The target was a Na+-translocating membrane potential-generating system MpsC domain-containing protein from Planctomycetota, possibly represented by only one domain. Its site was largely helical, with leucine and aromatic side chains interspersed among charged residues.

Target sequence: MRTRGELEAEISAAVIRFKRDYMGRGPQEVRTFLVEDVALVRLRGVLTPAEQRLAQVEDPHRGRDLIKQLRVELIEHGRELLEQAVQRILGVRVLSLHTDISTRTGESVLVFSLSSDPVENDDRDLDRGRTGG

Starting minibinder, 64 residues: SQLEKEILDFTEEMFNDVFNHQKHDHKGEGYSDEQLREFARQSDFGKLIMGKVKKMADLLLANQ

Co-folded model of the target and the binder:
């Protein structure tokens, strides 16, 4: 619950549910890393069979560009829902979300910039009270 | 063909994504699933997504 690993697992689960509910099928694998005021989420297996074929067409820039455009629109339309879920889990605000997909590997990344390090102890609020009276 | 099935599956999956967004946006308003599908088809988001899906399908079919 309060450990880094437990928070990372909860974020991964929330991302899986978001993908299932709003972006078709869930990914094959999700890993979350909390580093200071950043949450990095790495997803594997995010391309459908049609998208895998499209990434391999003779004009691969066009196929890959269409895949990226589609995925950006899907995530942007649901961005606030996903950010709210992350905020509820971490107890800090999400300032921004950055995302991209690799059409070569079928991997995607989500990078959440956070208002503060979610693993820090909140006991420091008690320390502030002792000096002001 | 296998390609045509993959395109159909992809198209259906993407429309389901749009539909699920409409369902969430109208949660508790009492619309039927068929009404929500029509909203999805007519929405700016739905037209944008399904327009991109059509371009992807056209490119796949042209490249076979």
């Amino acid at each position: 619950m309060r450990t880094r690993g437990e928070l990372e697992a909860e974020i991964s689960a929330a991302v899986i549910r978001f993908k299932r509910d709003y972006m078709g099928r869930g990914p094959q694998e999700v890993r979350t890393f909390l580093v200071e005021d950043v949450a990095l989420v790495r997803l594997r297996g995010v391309l459908t069979p049609a998208e895998q074929r499209l990434a391999q067409v003779e004009d691969p820039h066009r196929g890959r560009d269409l895949i990226k455009q589609l995925r950006v629109e899907l995530i942007e339309h649901g961005r606030e829902l996903l950010e709210q879920a992350v905020q509820r889990i971490l107890g800090v605000r999400v300032l921004s979300l950055h995302t991209d997909i690799s059409t070569r590997t079928g991997e995607s990344v989500l990078v959440f910039s956070l208002s503060s390090d979610p693993v820090e102890n909140d006991d420091r609020d008690l320390d502030r009270g002792r000096t002001g009276g | 063909s296998q390609l045509e099935k993959e395109i159909l599956d992809f198209t259906e999956e993407m429309f389901n994504d749009v539909f699920n967004h409409q369902k969430h946006d109208h949660k508790g308003e009492g619309y039927s699933d068929e009404q929500l599908r029509e909203f999805a088809r007519q929405s700016d988001f739905g037209k944008l997504i399904m327009g991109k899906v059509k371009k992807m399908a056209d490119l796949l079919l042209a490249n076979q």

None of these binders was made or tested; all structures and binding effects are predictions. Binder helix 1 ran from target Arg53 past Ala50 to Tyr22, while helix 3 lay along target Leu54, Leu70 and Leu74. Each candidate was built from, and compared with, the best design so far, termed the reference. Throughout, replaced residues belong to the binder and their contact partners to the target.

The first candidate was Glu6Asp/Lys52Tyr. Glu6 formed a salt bridge with Arg53, and Lys52 hydrogen-bonded to Gln69 and touched Glu73. For predicted binding, the pair was harmful. Both polar interactions survived and Tyr52 added Leu70, so the contacts offered no clear explanation.

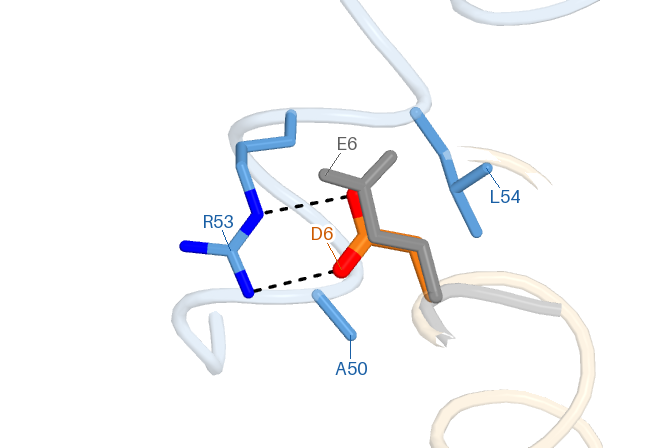
Glu6Asp beside target Ala50, Arg53 and Leu54 (blue), with the old side chain gray, the new one orange and the old binder superposed on the new pose. Only one of the repeated predictions is pictured each time, with dashes for its possible hydrogen bonds; only those that persist from model to model count as bonds in the text.

Leu59Gln altered a helix 3 leucine resting against Leu54, Val57 and Arg62. The variant was predicted to bind far less strongly than the reference. No reliable pose emerged, but a polar amide probably suited this largely nonpolar patch poorly.

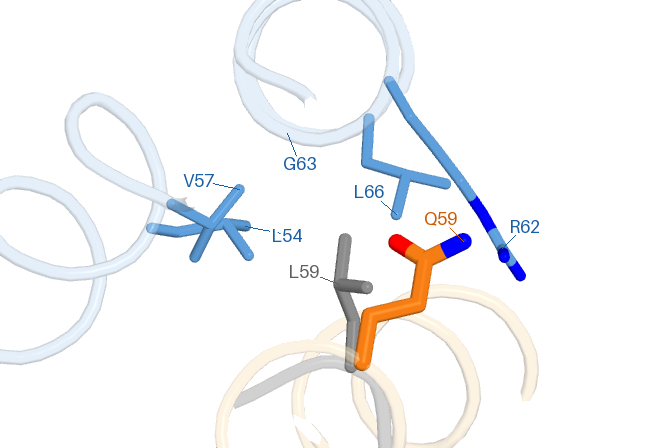
Leu59Gln, placed on the earlier pose, near target Leu54, Val57 and Arg62.

Glu6Tyr/Leu48Lys changed the partner of Arg53 and a leucine touching Glu73. With both introduced, computed affinity held roughly steady. Tyr6 lay against Ala50, Arg53 and Leu54, while Lys48 paired with Glu73, so one salt bridge may have compensated for the loss of another. The starting design remained the reference.

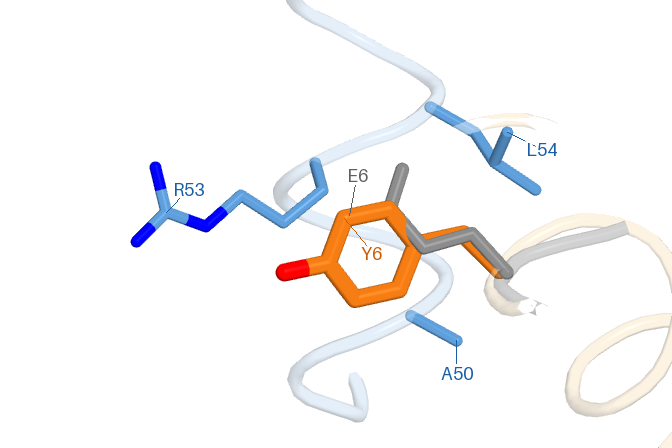
Glu6Tyr near target Ala50, Arg53 and Leu54, with the old binder superposed on the new pose.

Lys52Leu/Met56Ile replaced the lysine bonded to Gln69 and a methionine contacting Leu54, Leu66, Ile67 and Leu70. The pair benefited predicted binding and was carried forward. Leu52 met Gln69 and Leu70, and Ile56 kept all the methionine's partners except Leu70. Branched aliphatic groups plausibly suited this leucine-rich surface, although neither replacement could be credited alone.

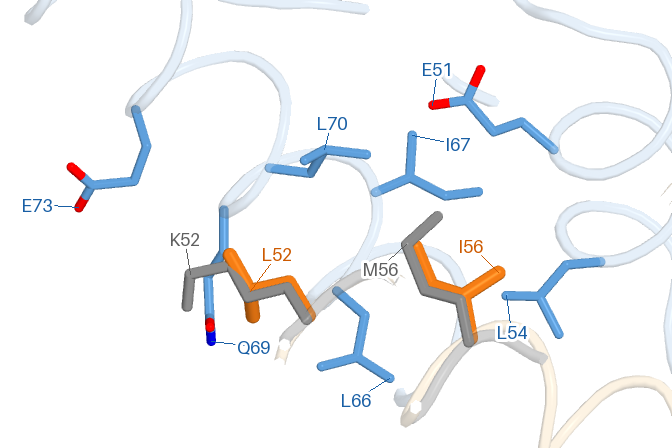
Lys52Leu/Met56Ile among target Leu54, Leu66, Ile67, Gln69 and Leu70.

Leu3Tyr/Glu6Met changed two helix 1 residues that both engaged Arg53. This variant was expected to bind less strongly than the reference. Tyr3 hydrogen-bonded to Arg53, and Met6 touched it without a salt bridge; the comparison could not separate their effects.

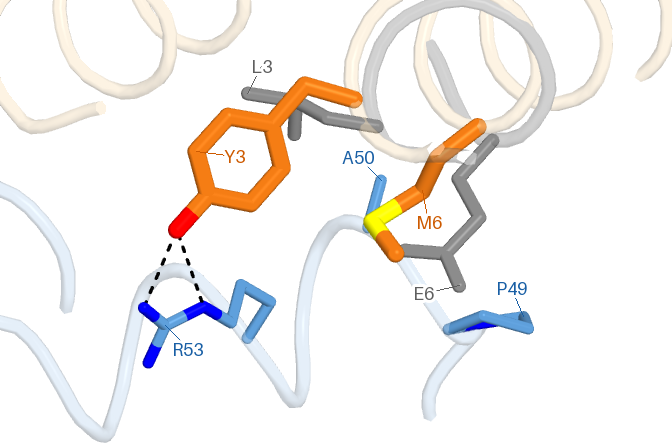
Leu3Tyr/Glu6Met beside target Pro49, Ala50 and Arg53.

Leu52Ser replaced the leucine lying against Gln69 and Leu70. With serine introduced, modelled affinity fell. Ser52 reached only Leu70, suggesting that a small polar residue covered too little of the target helix.

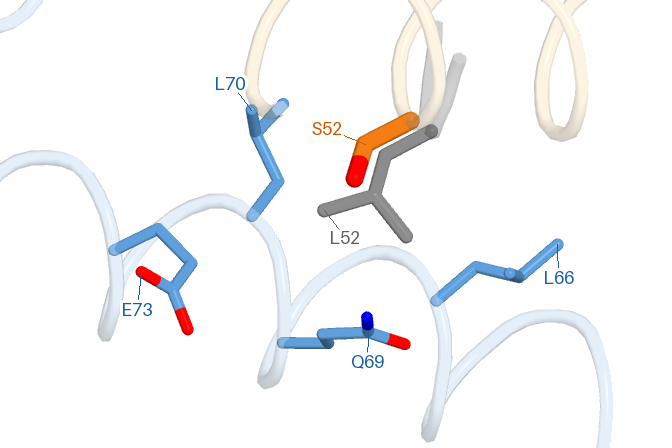
Leu52Ser near target Gln69 and Leu70.

Glu6Met/Phe10His altered the salt-bridging glutamate and a phenylalanine set among Thr48, Ala50, Glu51 and Leu70. For predicted binding, the combination was very harmful. The complex could not be modelled with confidence, leaving the structural cause uncertain.

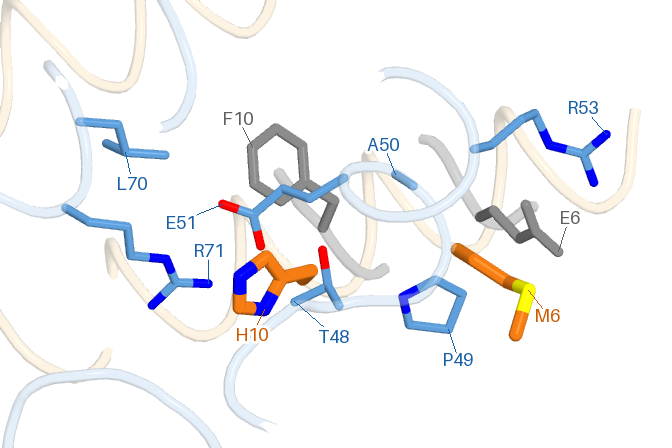
Glu6Met/Phe10His, placed on the earlier pose, near target Thr48, Ala50, Arg53 and Leu70.

In Glu13Ile/His21Asn, the original glutamate touched Gly24, and the histidine touched Tyr22 and His77. The variant was predicted to bind about as strongly as the reference. Ile13 only grazed Met23, Arg25 and Thr48, and Asn21 kept His77 alone, so perhaps neither original residue contributed much.

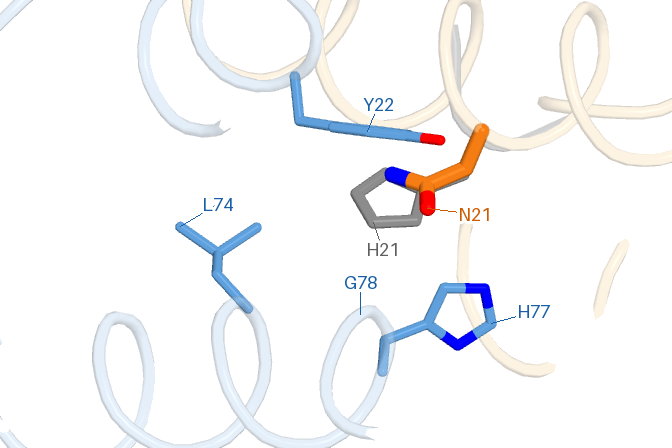
His21Asn beside target Tyr22 and His77.

Glu6Met alone replaced the glutamate that touched Pro49 and Ala50 and paired with Arg53. Computed affinity held about steady. Methionine contacted all three, apparently making the salt bridge dispensable. This implicated Leu3Tyr and Phe10His in the earlier losses, at least alongside Met6.

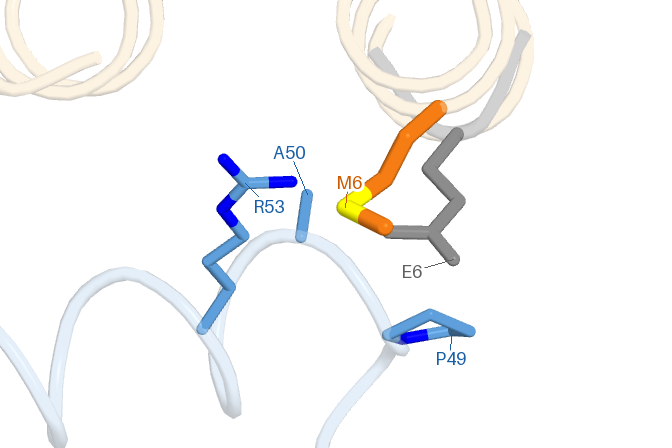
Glu6Met beside target Pro49, Ala50 and Arg53.

Leu60Ala shortened a helix 3 side chain seated against Ala50, Arg53 and Leu54. It was severely detrimental to predicted binding. Alanine scarcely reached Leu54, and new contacts from binder Val53 and Ile56 to target Leu70 apparently could not offset the lost packing.

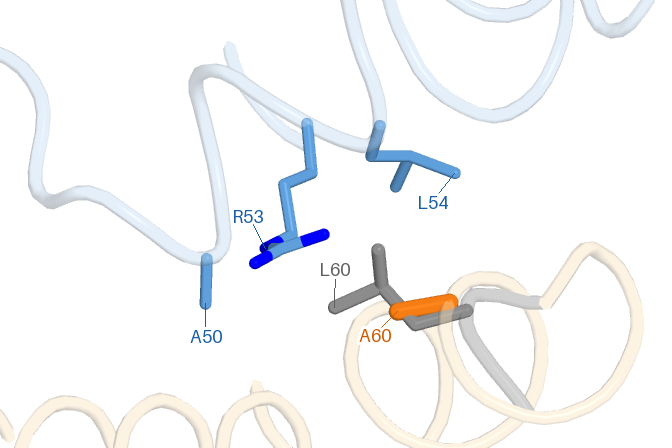
Leu60Ala facing target Ala50, Arg53 and Leu54.

Phe10Leu/Met14Phe changed two helix 1 residues that shared Leu70 as a partner. The variant was modelled as binding less strongly than the reference. Leu10 lost Leu70, while Phe14 spread across Glu51, Leu70, Arg71 and Leu74. A ring at position 14 may have been no substitute for one at position 10, or may itself have been unfavorable.

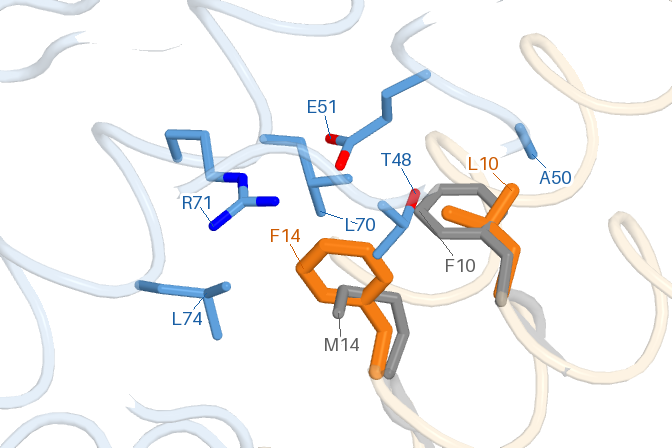
Phe10Leu/Met14Phe among target Thr48, Glu51, Leu70 and Leu74.

Phe10Asp/Glu13Ser replaced the same ring together with the glutamate beside Gly24. With these introduced, predicted affinity fell sharply. Asp10 hydrogen-bonded to Thr48 and Ser13 to Arg25, but position 10 lost Glu51 and Leu70. The new bonds probably could not repay the loss of nonpolar contact and the placement of an acid near Glu51.

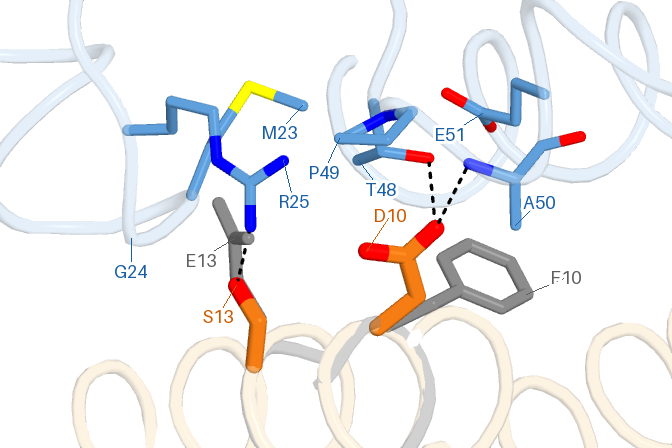
Phe10Asp/Glu13Ser near target Arg25, Thr48, Ala50 and Glu51.

Ile56Phe enlarged a residue nestled among Leu54, Leu66 and Ile67. For computed binding, it was very harmful. The ring contacted Ala50, Glu51 and Leu54, leaving Leu66 and Ile67, and binder Leu60 lost target Ala50. It was probably too bulky and rigid for the original space.

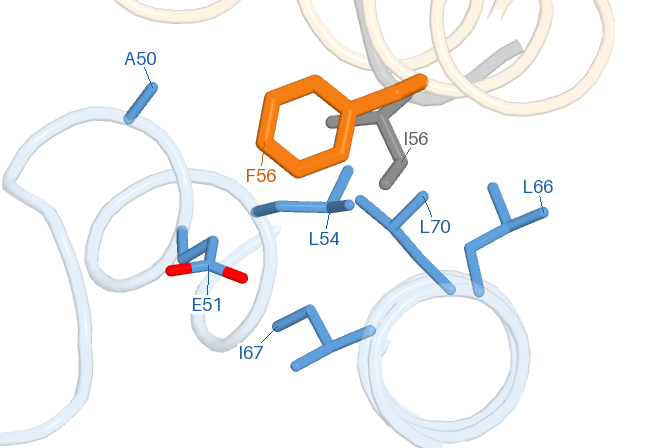
Ile56Phe among target Ala50, Leu54, Leu66 and Ile67.

Asp17Ile replaced a helix 1 aspartate that touched Tyr22 and Met23 and hydrogen-bonded to the Gly24 backbone. The variant was predicted to bind more strongly and became the reference. Ile17 contacted all three and also Leu74, suggesting that nonpolar coverage here was worth more than the hydrogen bond.

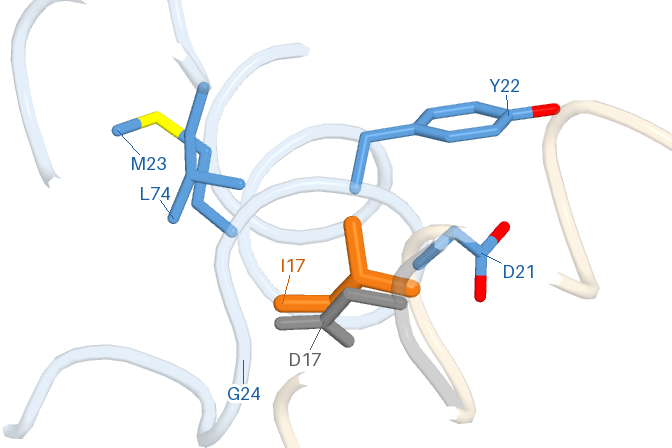
Asp17Ile beside target Tyr22, Met23, Gly24 and Leu74.

Phe10Ala removed the ring spanning Thr48, Ala50, Glu51 and Leu70. With alanine introduced, modelled affinity fell. Ala10 merely brushed Thr48 and Ala50, presumably leaving the ring's space unfilled.

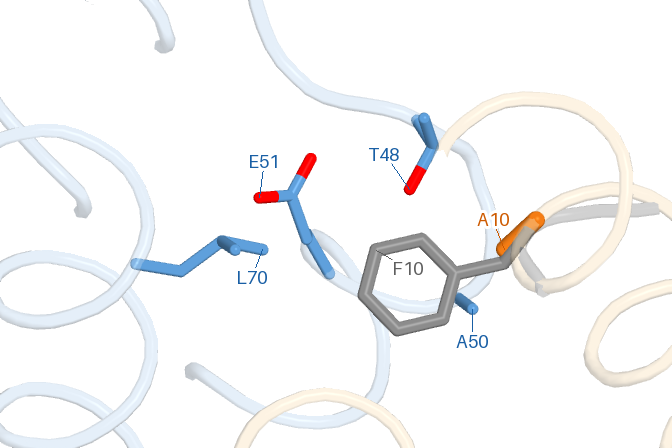
Phe10Ala facing target Thr48, Ala50, Glu51 and Leu70.

Leu60Met exchanged the leucine against Ala50, Arg53 and Leu54 for an unbranched chain. It greatly harmed predicted binding. Met60 kept the same partners, although binder Glu6 lost Ala50 and binder Asn63 lost Val57. These small changes hardly explained so large an effect, which may have reflected a need for leucine's shape.

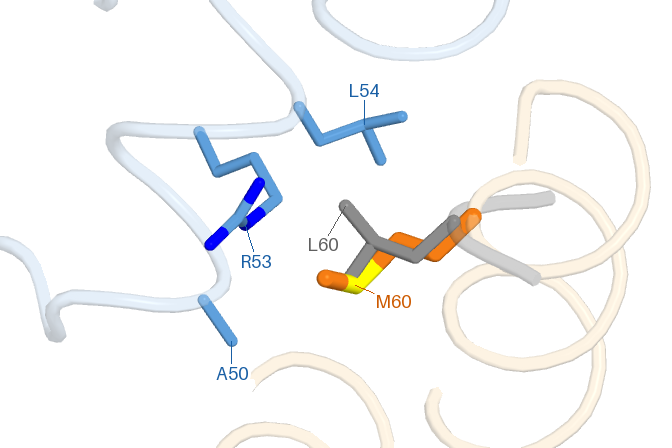
Leu60Met facing target Ala50, Arg53 and Leu54.

Leu59Val shortened the leucine then touching Leu54 and Arg62. The variant was expected to bind about as strongly as the reference. Valine retained both partners; taken with the glutamine result, this suggested that nonpolar character mattered more here than length.

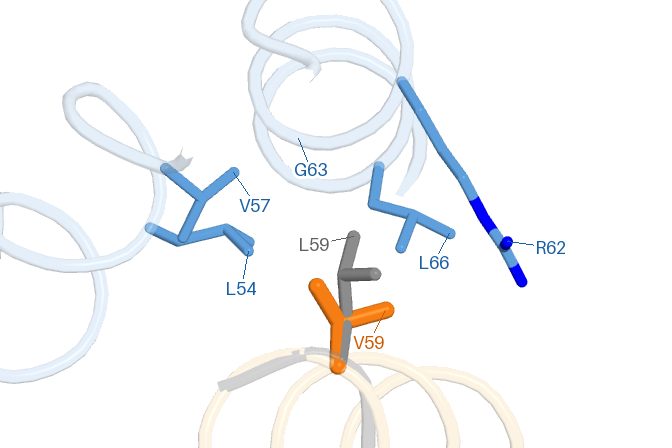
Leu59Val near target Leu54, Val57 and Arg62.

Glu13Leu replaced a glutamate that lay against loop residues Gly24 and Arg25 and hydrogen-bonded to the latter's backbone. Computed affinity was essentially unchanged, and the reference was kept. Leu13 touched both residues without the bond, consistent with a tolerant position.

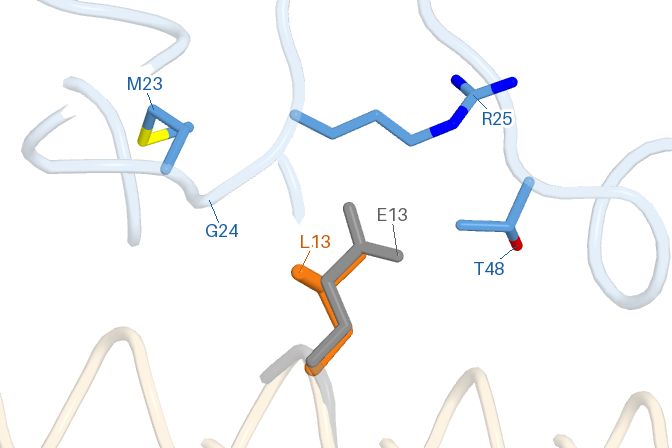
Glu13Leu beside target Gly24 and Arg25.

His21Phe altered the histidine contacting Tyr22 and His77. For predicted binding, the replacement was beneficial, and it was retained. Phe21 kept both partners and added Phe18 and Gly78, while binder Asn20 gained a hydrogen bond to the Tyr22 backbone. The larger, less polar ring probably filled this aromatic region better.

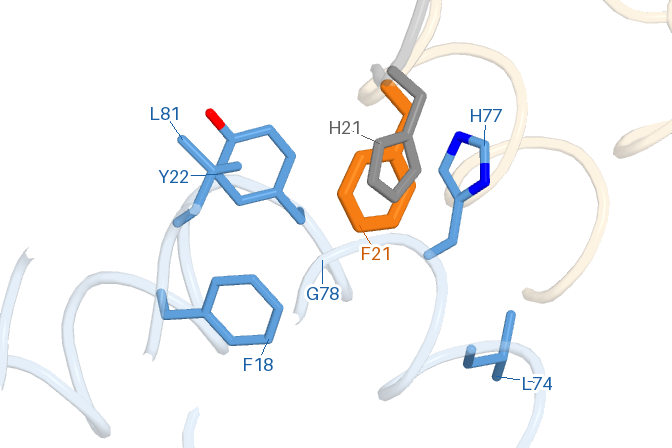
His21Phe among target Phe18, Tyr22, His77 and Gly78.

The best design overall therefore carried Asp17Ile/His21Phe/Lys52Leu/Met56Ile. Its interface was modelled with confidence, and its predicted binding was far better than that of the starting design.

Final sequence: SQLEKEILDFTEEMFNIVFNFQKHDHKGEGYSDEQLREFARQSDFGKLIMGLVKKIADLLLANQ

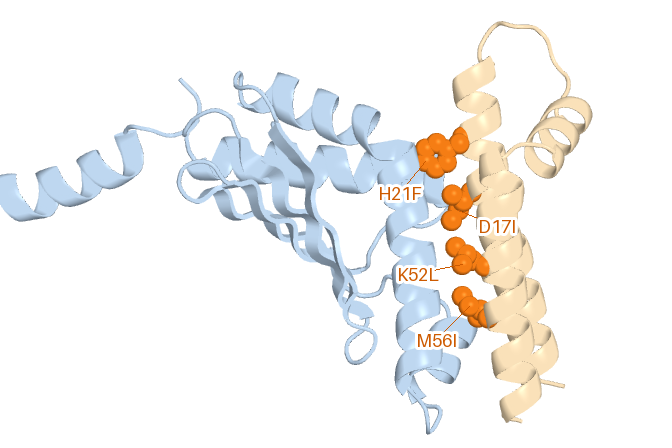
The final complex, with the target pale blue, the binder pale orange and the Asp17Ile/His21Phe/Lys52Leu/Met56Ile side chains as orange spheres.

Taken together, the predictions favored closely fitted nonpolar side chains on both contacting helices. On binder helix 1, these were phenylalanine at position 10 against target Ala50 and Leu70, isoleucine at 17 against Met23 and Leu74, and phenylalanine at 21 among Phe18, Tyr22 and His77. On helix 3, they were the Leu52 and Ile56 pair over the target stretch from Leu66 to Leu70, leucine or valine at 59, and specifically leucine at 60, the latter two against target Leu54. Binder positions 6 and 13 tolerated the loss of their polar interactions. The predictions disfavored smaller or polar residues at position 10, serine at 52, phenylalanine at 56, glutamine at 59, and either alanine or methionine at 60.